Nanobody design against a plasmid stabilization protein

The target is a plasmid stabilization protein from Verrucomicrobiota, and the sequence used may be a single domain of it.

Target sequence: MLPVVSHPEADEELEAAAQWYEQRQPELGETFLRDFEATLQRVIKNPQRWRLIQGNNRKLNFSRFPYAIVFSIESETIFIKAVMHLHRRPFYWKNRQ

The binder is a nanobody (VHH) of 114 residues.

Starting design: QVQLVETGGGLVQPGGSLRLSCTASGFTRSPILMTWYRQAPGKQRELVAVIASRSGETNYTDSVRGRFTISRDNTKNMVYLQMNSLKPEDTAVYYCNVLSLGSWGQGTQVTVSS

Predicted structure:
Amino acid sequence: MLPVVSHPEADEELEAAAQWYEQRQPELGETFLRDFEATLQRVIKNPQRWRLIQGNNRKLNFSRFPYAIVFSIESETIFIKAVMHLHRRPFYWKNRQ
Amino acid sequence: QVQLVETGGGLVQPGGSLRLSCTASGFTRSPILMTWYRQAPGKQRELVAVIASRSGETNYTDSVRGRFTISRDNTKNMVYLQMNSLKPEDTAVYYCNVLSLGSWGQGTQVTVSS
Repeated sequence: MLPVVSHPEADEELEAAAQWYEQRQPELGETFLRDFEATLQRVIKNPQRWRLIQGNNRKLNFSRFPYAIVFSIESETIFIKAVMHLHRRPFYWKNRQ
Repeated sequence: QVQLVETGGGLVQPGGSLRLSCTASGFTRSPILMTWYRQAPGKQRELVAVIASRSGETNYTDSVRGRFTISRDNTKNMVYLQMNSLKPEDTAVYYCNVLSLGSWGQGTQVTVSS
């Protein structure tokens, strides 16, 4: 298993989305975070399974919410670049270091 | 601020067992994943075991699968690593962590030697 590191902007996206859902309905932010956990576990189990979408970047969609984890494998590390809403402009995260 | 304290390391013979403990605190929200890493001398830190905070789903690196067990005590905010059938190759400093940038504890030394 490769180490996992997240970009600060990906952390901010996750937090903002969780807060937004919780404000809409009690426990919905927690449900969103469970979907993120399950999705991230799938990335960790087999990070190379998921096709390249741009450069060295890959995407895995959540099961319930219109979000995806955007990540790369860099120097034997899983680098989470974004927690992306699927309707945002494609590749807005591509310059995240 | 997230704070991580690892305990339970020591010197054991091959085939022995140890149980590592991690106190993790300072979260504004429950962590996503709780993890154990290890770093052997001259090697990069590697991810050993993962437990999902909410579901309790676990995953392990192949070299420890069936020998190590990660667990969480929800009432105490503790994470454990039960290490059985220890081998010299398991000699390392062990660190717990949560999925986020930056903060590492001091780790706990595990030495497996005949």

Residues are numbered sequentially along each chain, with no antibody numbering scheme. All structures and binding outcomes here are computed predictions, not measurements.

The site takes in the target's N-terminal segment, a helix bearing Asp11, Leu14 and Glu15, a helical stretch from Glu30 to Lys45, and Ile80 on a strand. At the start, the binder's CDR1 lies against the helices, CDR2 follows the stretch from Glu30 to Lys45, and CDR3 and part of the framework meet the N-terminal segment. Each trial mutates the working design, the best so far, and is compared with it.

Trial 1. N59K changes Asn59 in the binder's CDR2, which rests against target Met1 and Lys45. The result is a large predicted loss. The variant has no reliable docked arrangement, so its contacts cannot be read, but a positive charge beside target Lys45 is a plausible cause. The starting design remains the working design.

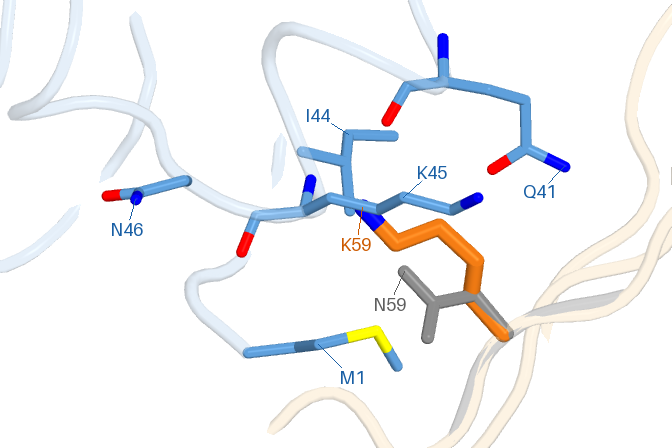
N59K laid onto the earlier design's pose near target Met1, Gln41 and Lys45, with the old side chain in gray, the new one in orange and target residues in blue. Throughout, dashed lines are the polar contacts of just the one model drawn; the discussion ignores those that don't recur across predictions.

Trial 2. A52Y places an aromatic ring at CDR2 Ala52, whose methyl group sits against target Glu37. This is predicted to impair binding severely, and the mutation is dropped. The model cannot place the variant with confidence. Alanine lies close to the helix, and there is probably too little room for a tyrosine.

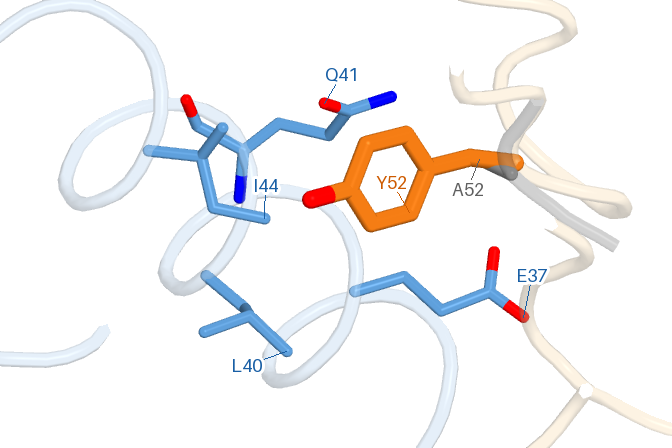
A52Y superimposed on the earlier design's pose, with target Glu37, Leu40, Gln41 and Ile44.

Trial 3. S53G removes the side chain of CDR2 Ser53, which only grazes target Glu37. Predicted binding is essentially unchanged, and serine stays. Glycine grazes the same residue, while binder Glu57 loses its packing against target Gln41. The serine side chain appears to contribute little.

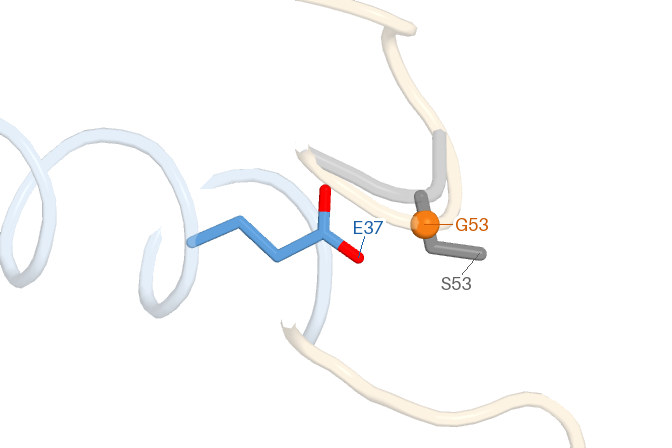
S53G beside target Glu37.

Trial 4. N59Q lengthens CDR2 Asn59, the neighbor of target Met1 and Lys45, by one methylene group. The variant is predicted to bind more tightly and becomes the working design. Gln59 hydrogen-bonds to both the backbone and the side chain of target Gln41 and packs against Gln41 and Lys45, although the Met1 contact and binder Glu57's packing on Gln41 are lost. The extra length likely brings a neutral amide within reach of partners on the helix.

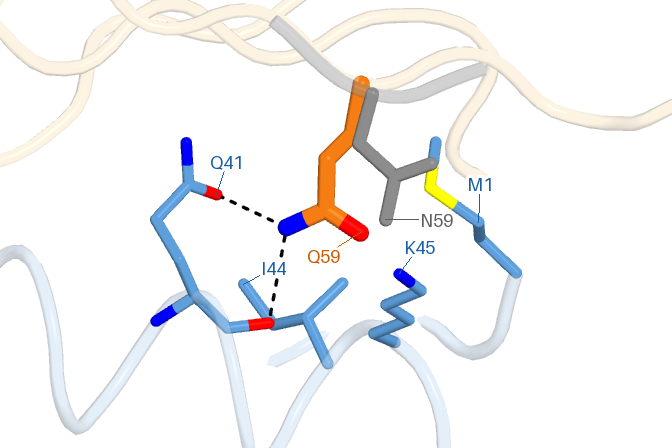
N59Q with target Met1, Gln41, Ile44 and Lys45.

Trial 5. S55Q enlarges CDR2 Ser55, whose backbone hydrogen-bonds to target Glu37. Predicted binding is sharply reduced, so serine is retained. No dependable pose emerges. Glutamine could in principle make the same backbone bond, so the old contact does not explain the loss. This part of the loop may need a small residue to hold its shape.

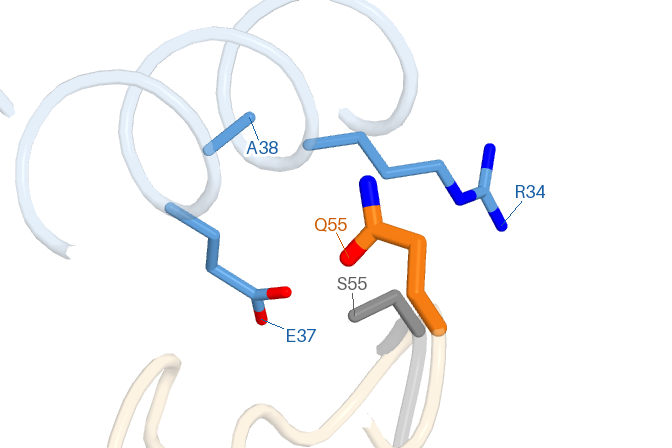
S55Q overlaid on the earlier design's pose, near target Arg34, Glu37 and Ala38.

Trial 6. Q59S shortens CDR2 Gln59, which hydrogen-bonds to target Gln41 and lies against Gln41 and Lys45. The outcome is a predicted loss, and glutamine is kept. Ser59 makes only glancing contact with target Met1, Gln41 and Lys45, and the hydrogen bonds are gone. Being polar seems insufficient here without the length to reach the helix.

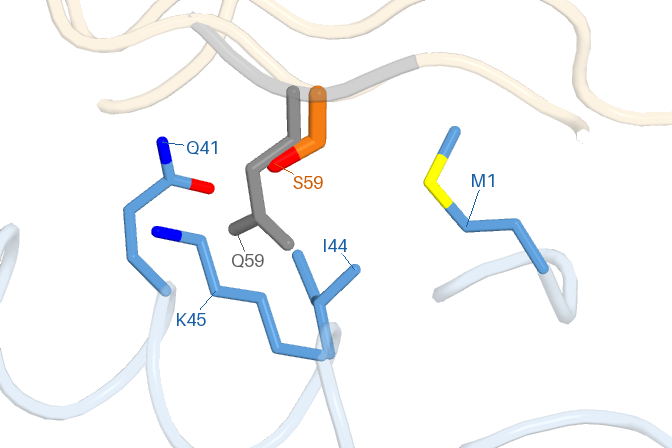
Q59S shown with target Met1, Gln41, Ile44 and Lys45.

Trial 7. R54N replaces CDR2 Arg54, which forms salt bridges with target Glu30 and Glu37, packs along target Leu33, Arg34 and Glu37, and bonds to Glu37 through its backbone. The variant is predicted to bind far more weakly and is set aside. Its position on the target is uncertain. A short, neutral asparagine presumably can neither span the glutamates nor complement their charge.

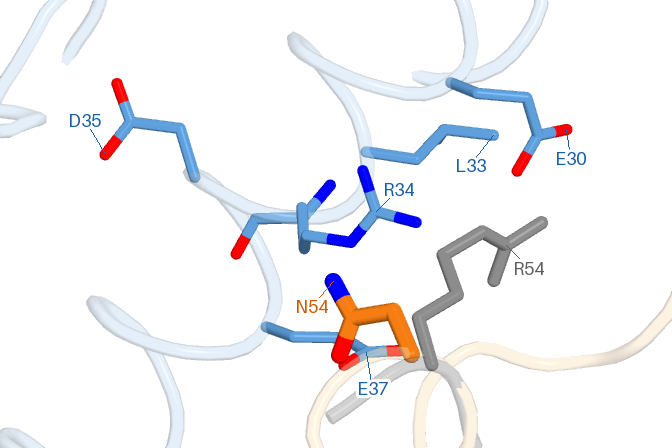
R54N laid onto the earlier design's pose, with target Glu30, Leu33, Arg34 and Glu37.

Trial 8. S55P puts proline at CDR2 Ser55, the residue with a backbone hydrogen bond to target Glu37. A large predicted loss follows, and the working design stands. The modelled complex is too uncertain to interpret. Proline has no backbone NH to donate and restricts the loop's geometry. Since glutamine also fares badly, the broader inference is that this position is sensitive to local shape.

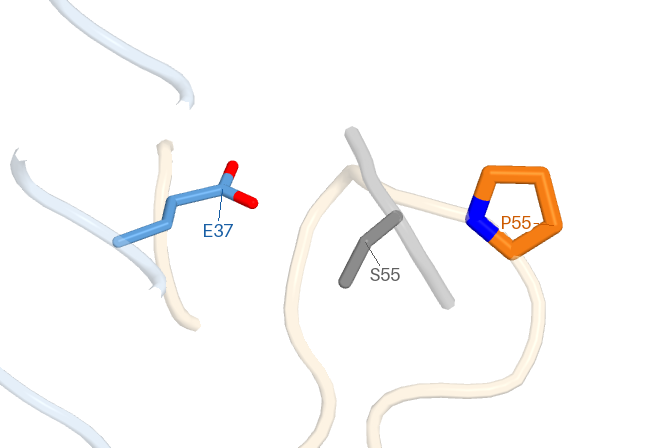
S55P beside target Glu37, superimposed on the earlier design's pose.

Trial 9. R54K keeps a positive charge at CDR2 Arg54, the partner of target Glu30 and Glu37. The mutation is predicted to impair binding greatly and is not carried forward. As with asparagine, no trustworthy pose is found, so charge alone seems not to be enough. Arginine's longer reach and flat guanidinium group, which donates hydrogen bonds in several directions, probably let it engage both glutamates at once.

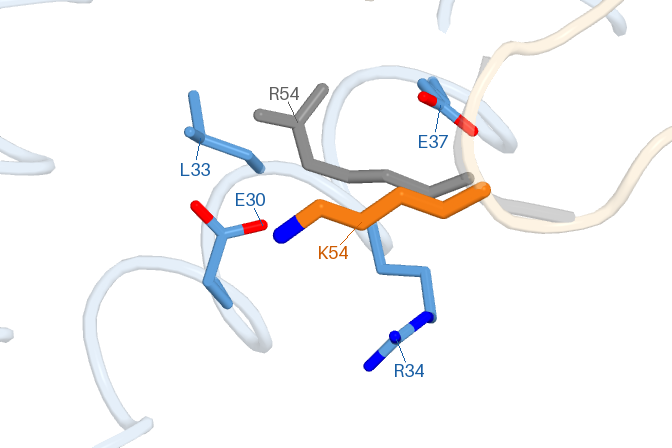
R54K overlaid on the earlier design's pose, among target Glu30, Leu33, Arg34 and Glu37.

Trial 10. L99V trims CDR3 Leu99, which sits against target Val4, Phe36 and Ile80. Predicted binding is about the same, and leucine stays. Val99 contacts target Leu40 instead, and binder Gln59 no longer packs on target Lys45. This hydrophobic patch seems to accept either aliphatic side chain.

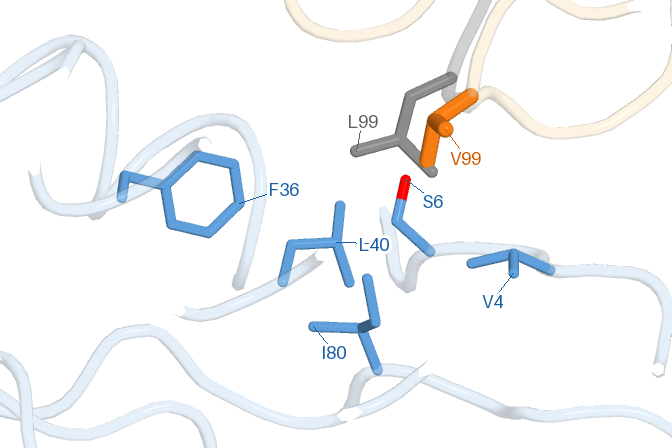
L99V with target Val4, Phe36, Leu40 and Ile80.

Trial 11. S100D introduces an acid at CDR3 Ser100, which hydrogen-bonds to target Ser6 and Asp11. There is no clear predicted gain or loss, so the mutation is not adopted. Asp100 keeps a hydrogen bond to Ser6 and packs against Asp11, but this brings like charges together. The added packing and the repulsion may roughly cancel.

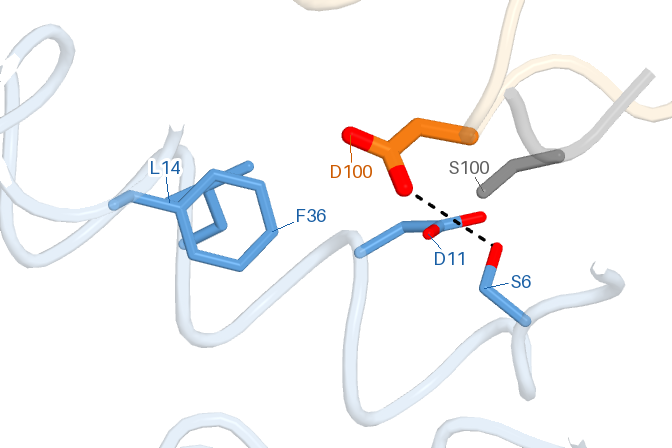
S100D near target Ser6, Asp11, Leu14 and Phe36.

Trial 12. V50A shrinks CDR2 Val50, which only brushes target Met1 and Gln41. Predicted binding is reduced, and valine is retained. Ala50 has no consistent contact with the target, and nearby contacts shift. Binder Gln59 loses its bond to the side chain of target Gln41 and its packing on Lys45, while framework Leu47 trades packing on target Leu2 for a backbone hydrogen bond with Met1. Val50 probably matters by supporting its neighbors.

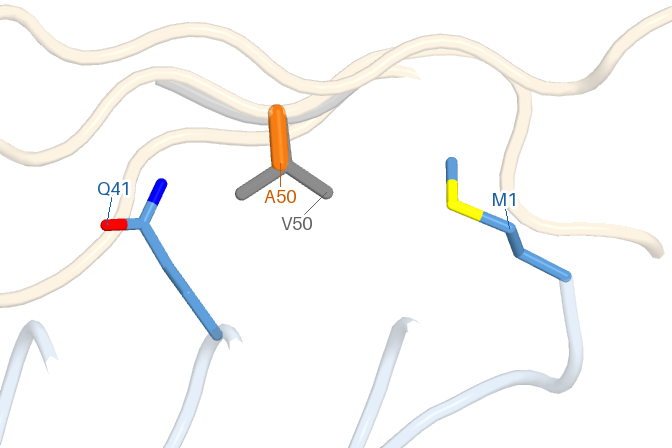
V50A with target Met1 and Gln41.

Trial 13. S53K adds a long, positive side chain at CDR2 Ser53, whose backbone hydrogen-bonds to target Glu37 in the current working design. Predicted binding is effectively unchanged, and serine again stays. Lys53 keeps the backbone bond but forms no salt bridge. With glycine and lysine both tolerated, the side chain here likely has little part in the interface.

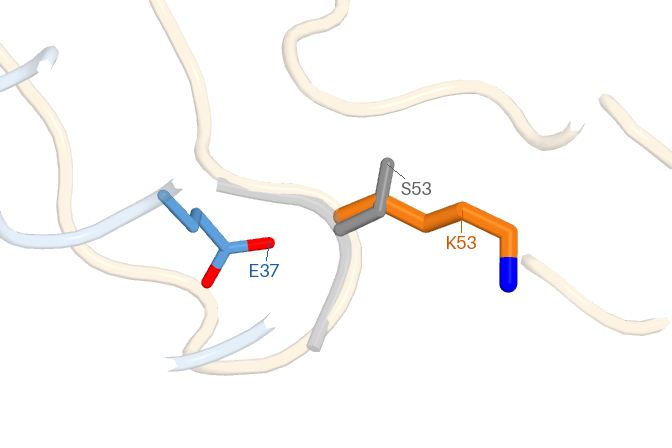
S53K next to target Glu37.

Trial 14. L33Y exchanges the binder's CDR1 Leu33, which lies against target Leu40, for a larger aromatic residue. The variant is predicted to bind much more weakly and is discarded. It cannot be docked with confidence. A rigid ring with a polar tip may fit poorly where leucine meets the hydrophobic side of the helix.

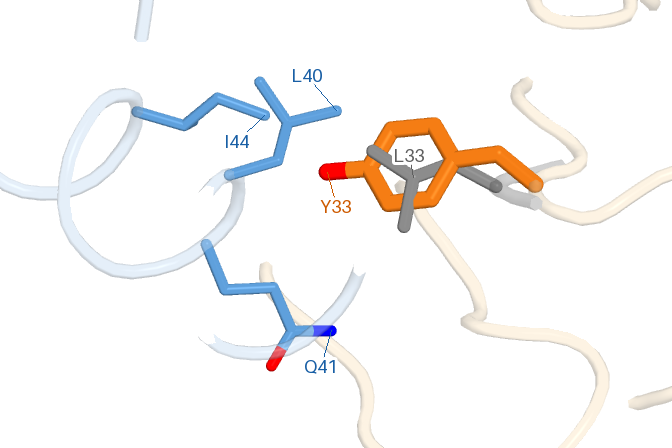
L33Y with target Leu40, Gln41 and Ile44.

Trial 15. A52S adds a hydroxyl to CDR2 Ala52, which rests on target Glu37. This is predicted to improve binding, and the variant, now A52S/N59Q, becomes the working design. Ser52 keeps the Glu37 contact and gains a hydrogen bond to target Gln41. Binder Glu57 regains its packing on Gln41, while binder Leu99 loses contact with target Phe36. Serine is probably small enough for the space that tyrosine could not use, while offering Gln41 a polar partner.

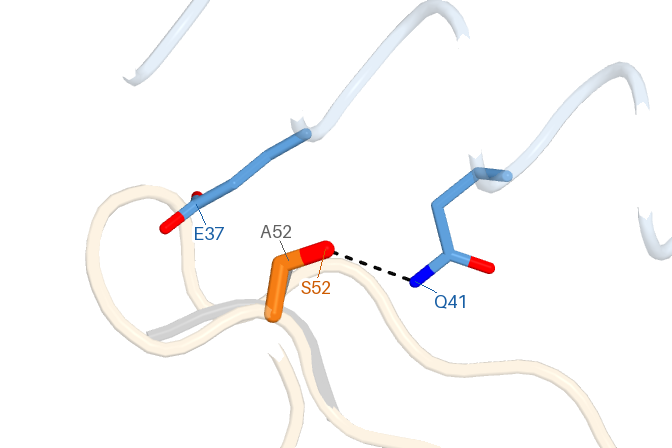
A52S with target Glu37 and Gln41.

Trial 16. S52R puts a long, basic side chain at CDR2 Ser52, which contacts target Glu37 and hydrogen-bonds to Gln41. The predicted loss is large, and serine is kept. The model settles on no reliable complex. Although arginine could pair with a glutamate, this result and the one for tyrosine suggest that size is the overriding limit at this position.

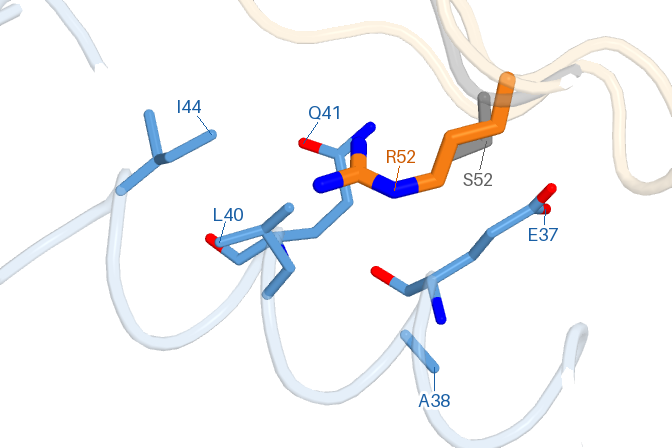
S52R laid onto the earlier design's pose, near target Glu37, Leu40, Gln41 and Ile44.

Trial 17. S100N gives an amide to CDR3 Ser100, which in the current working design makes only light contact with target Ser6 and Asp11. Predicted binding is improved, and A52S/N59Q/S100N becomes the working design. Asn100 hydrogen-bonds to the backbone and side chain of Ser6 and to Asp11, and packs against both residues. Binder Leu33 gains contact with target Ile44, while framework Tyr37 loses its bond to the backbone of target Val4. Asparagine is close to aspartate in shape, so its advantage likely comes from donating a hydrogen bond to Asp11 without repelling it.

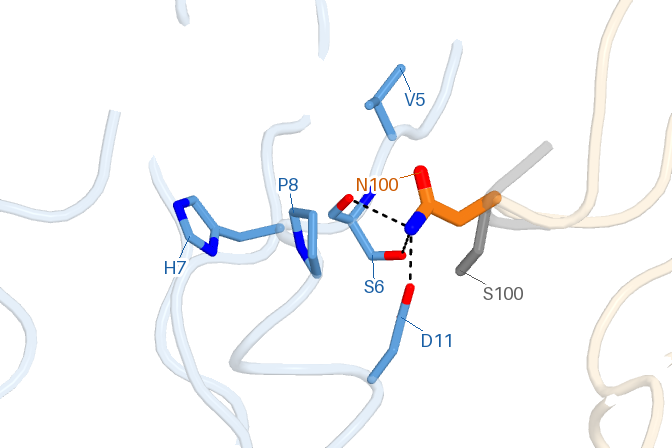
S100N with target Val5, Ser6, His7, Pro8 and Asp11.

Trial 18. L33Y is applied to the updated working design, where the binder's CDR1 Leu33 contacts both target Leu40 and Ile44. Predicted binding is greatly reduced, so leucine stays. Once more the pose is unreliable. The same result in a different background supports the idea that tyrosine suits this spot poorly.

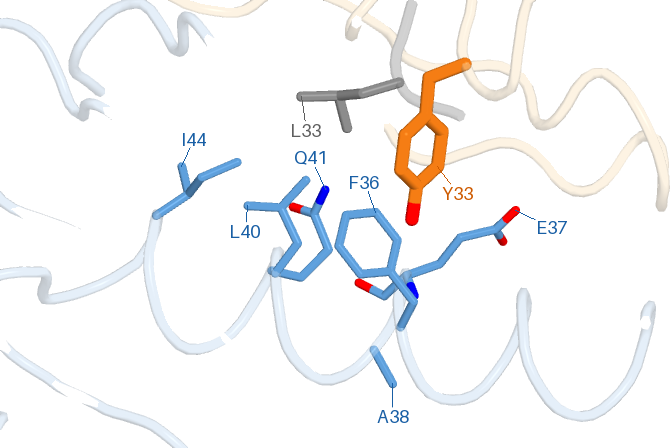
L33Y among target Phe36, Glu37, Leu40, Gln41 and Ile44.

Trial 19. I32W enlarges CDR1 Ile32, which packs against target Leu14 and Phe36. The variant is predicted to bind more weakly and is not kept. Trp32 retains those contacts and adds target Glu37, and binder Arg29 gains a salt bridge with target Glu15. However, binder Leu33 loses target Ile44, and binder Ser55 loses its backbone bond to Glu37. The bulky ring may shift the binder enough to cost more than it adds.

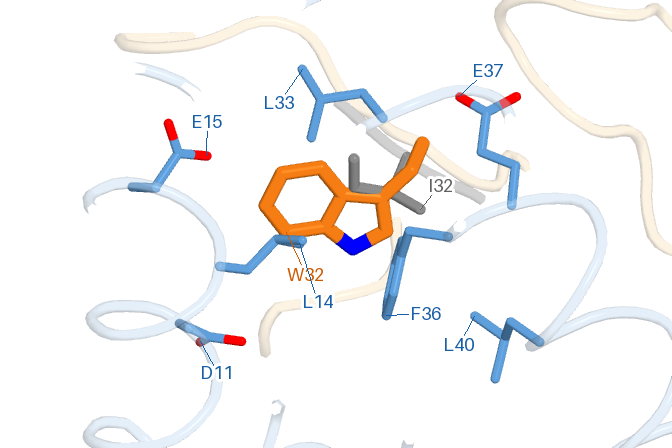
I32W with target Leu14, Glu15, Phe36 and Glu37.

The best design overall is the one from trial 17, carrying A52S/N59Q/S100N. It shows a large predicted gain over the starting design, and its interface is modelled with confidence.

Final design: QVQLVETGGGLVQPGGSLRLSCTASGFTRSPILMTWYRQAPGKQRELVAVISSRSGETQYTDSVRGRFTISRDNTKNMVYLQMNSLKPEDTAVYYCNVLNLGSWGQGTQVTVSS

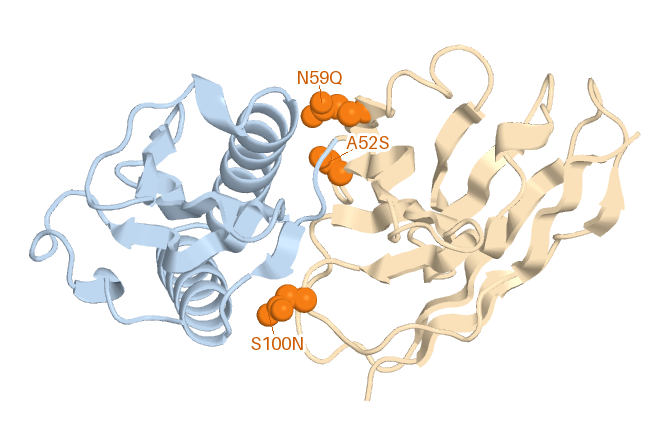
The whole final complex, with the target in pale blue, the binder in pale orange and the side chains that differ from the start as orange spheres.

Against this target, the predictions favor a CDR2 closely fitted to the helix from Glu30 to Lys45. Binder position 54 calls for arginine, which pairs with target Glu30 and Glu37. Target Gln41 is best served by neutral hydrogen-bonding partners of the right length: a small serine at binder position 52 and a longer glutamine at 59. Binder Ser55 and Val50 are worth preserving, probably for loop shape and support, while position 53 is permissive.

Elsewhere, the predictions favor aliphatic side chains on the hydrophobic surface: binder Ile32 against target Leu14 and Phe36, binder Leu33 against target Leu40 and Ile44, and leucine or valine at binder position 99. At position 100 they favor asparagine, a neutral donor for target Ser6 and Asp11, whereas aspartate brings no predicted benefit. Binder Arg29, Tyr37, Leu47 and Glu57 also contact the target, but their preferences are untested.

The changes to avoid, by these predictions, are large aromatics at binder positions 32 and 33, bulk at 52, lysine or asparagine at 54, glutamine or proline at 55, alanine at 50, and either lysine or a side chain too short to reach target Gln41 at 59.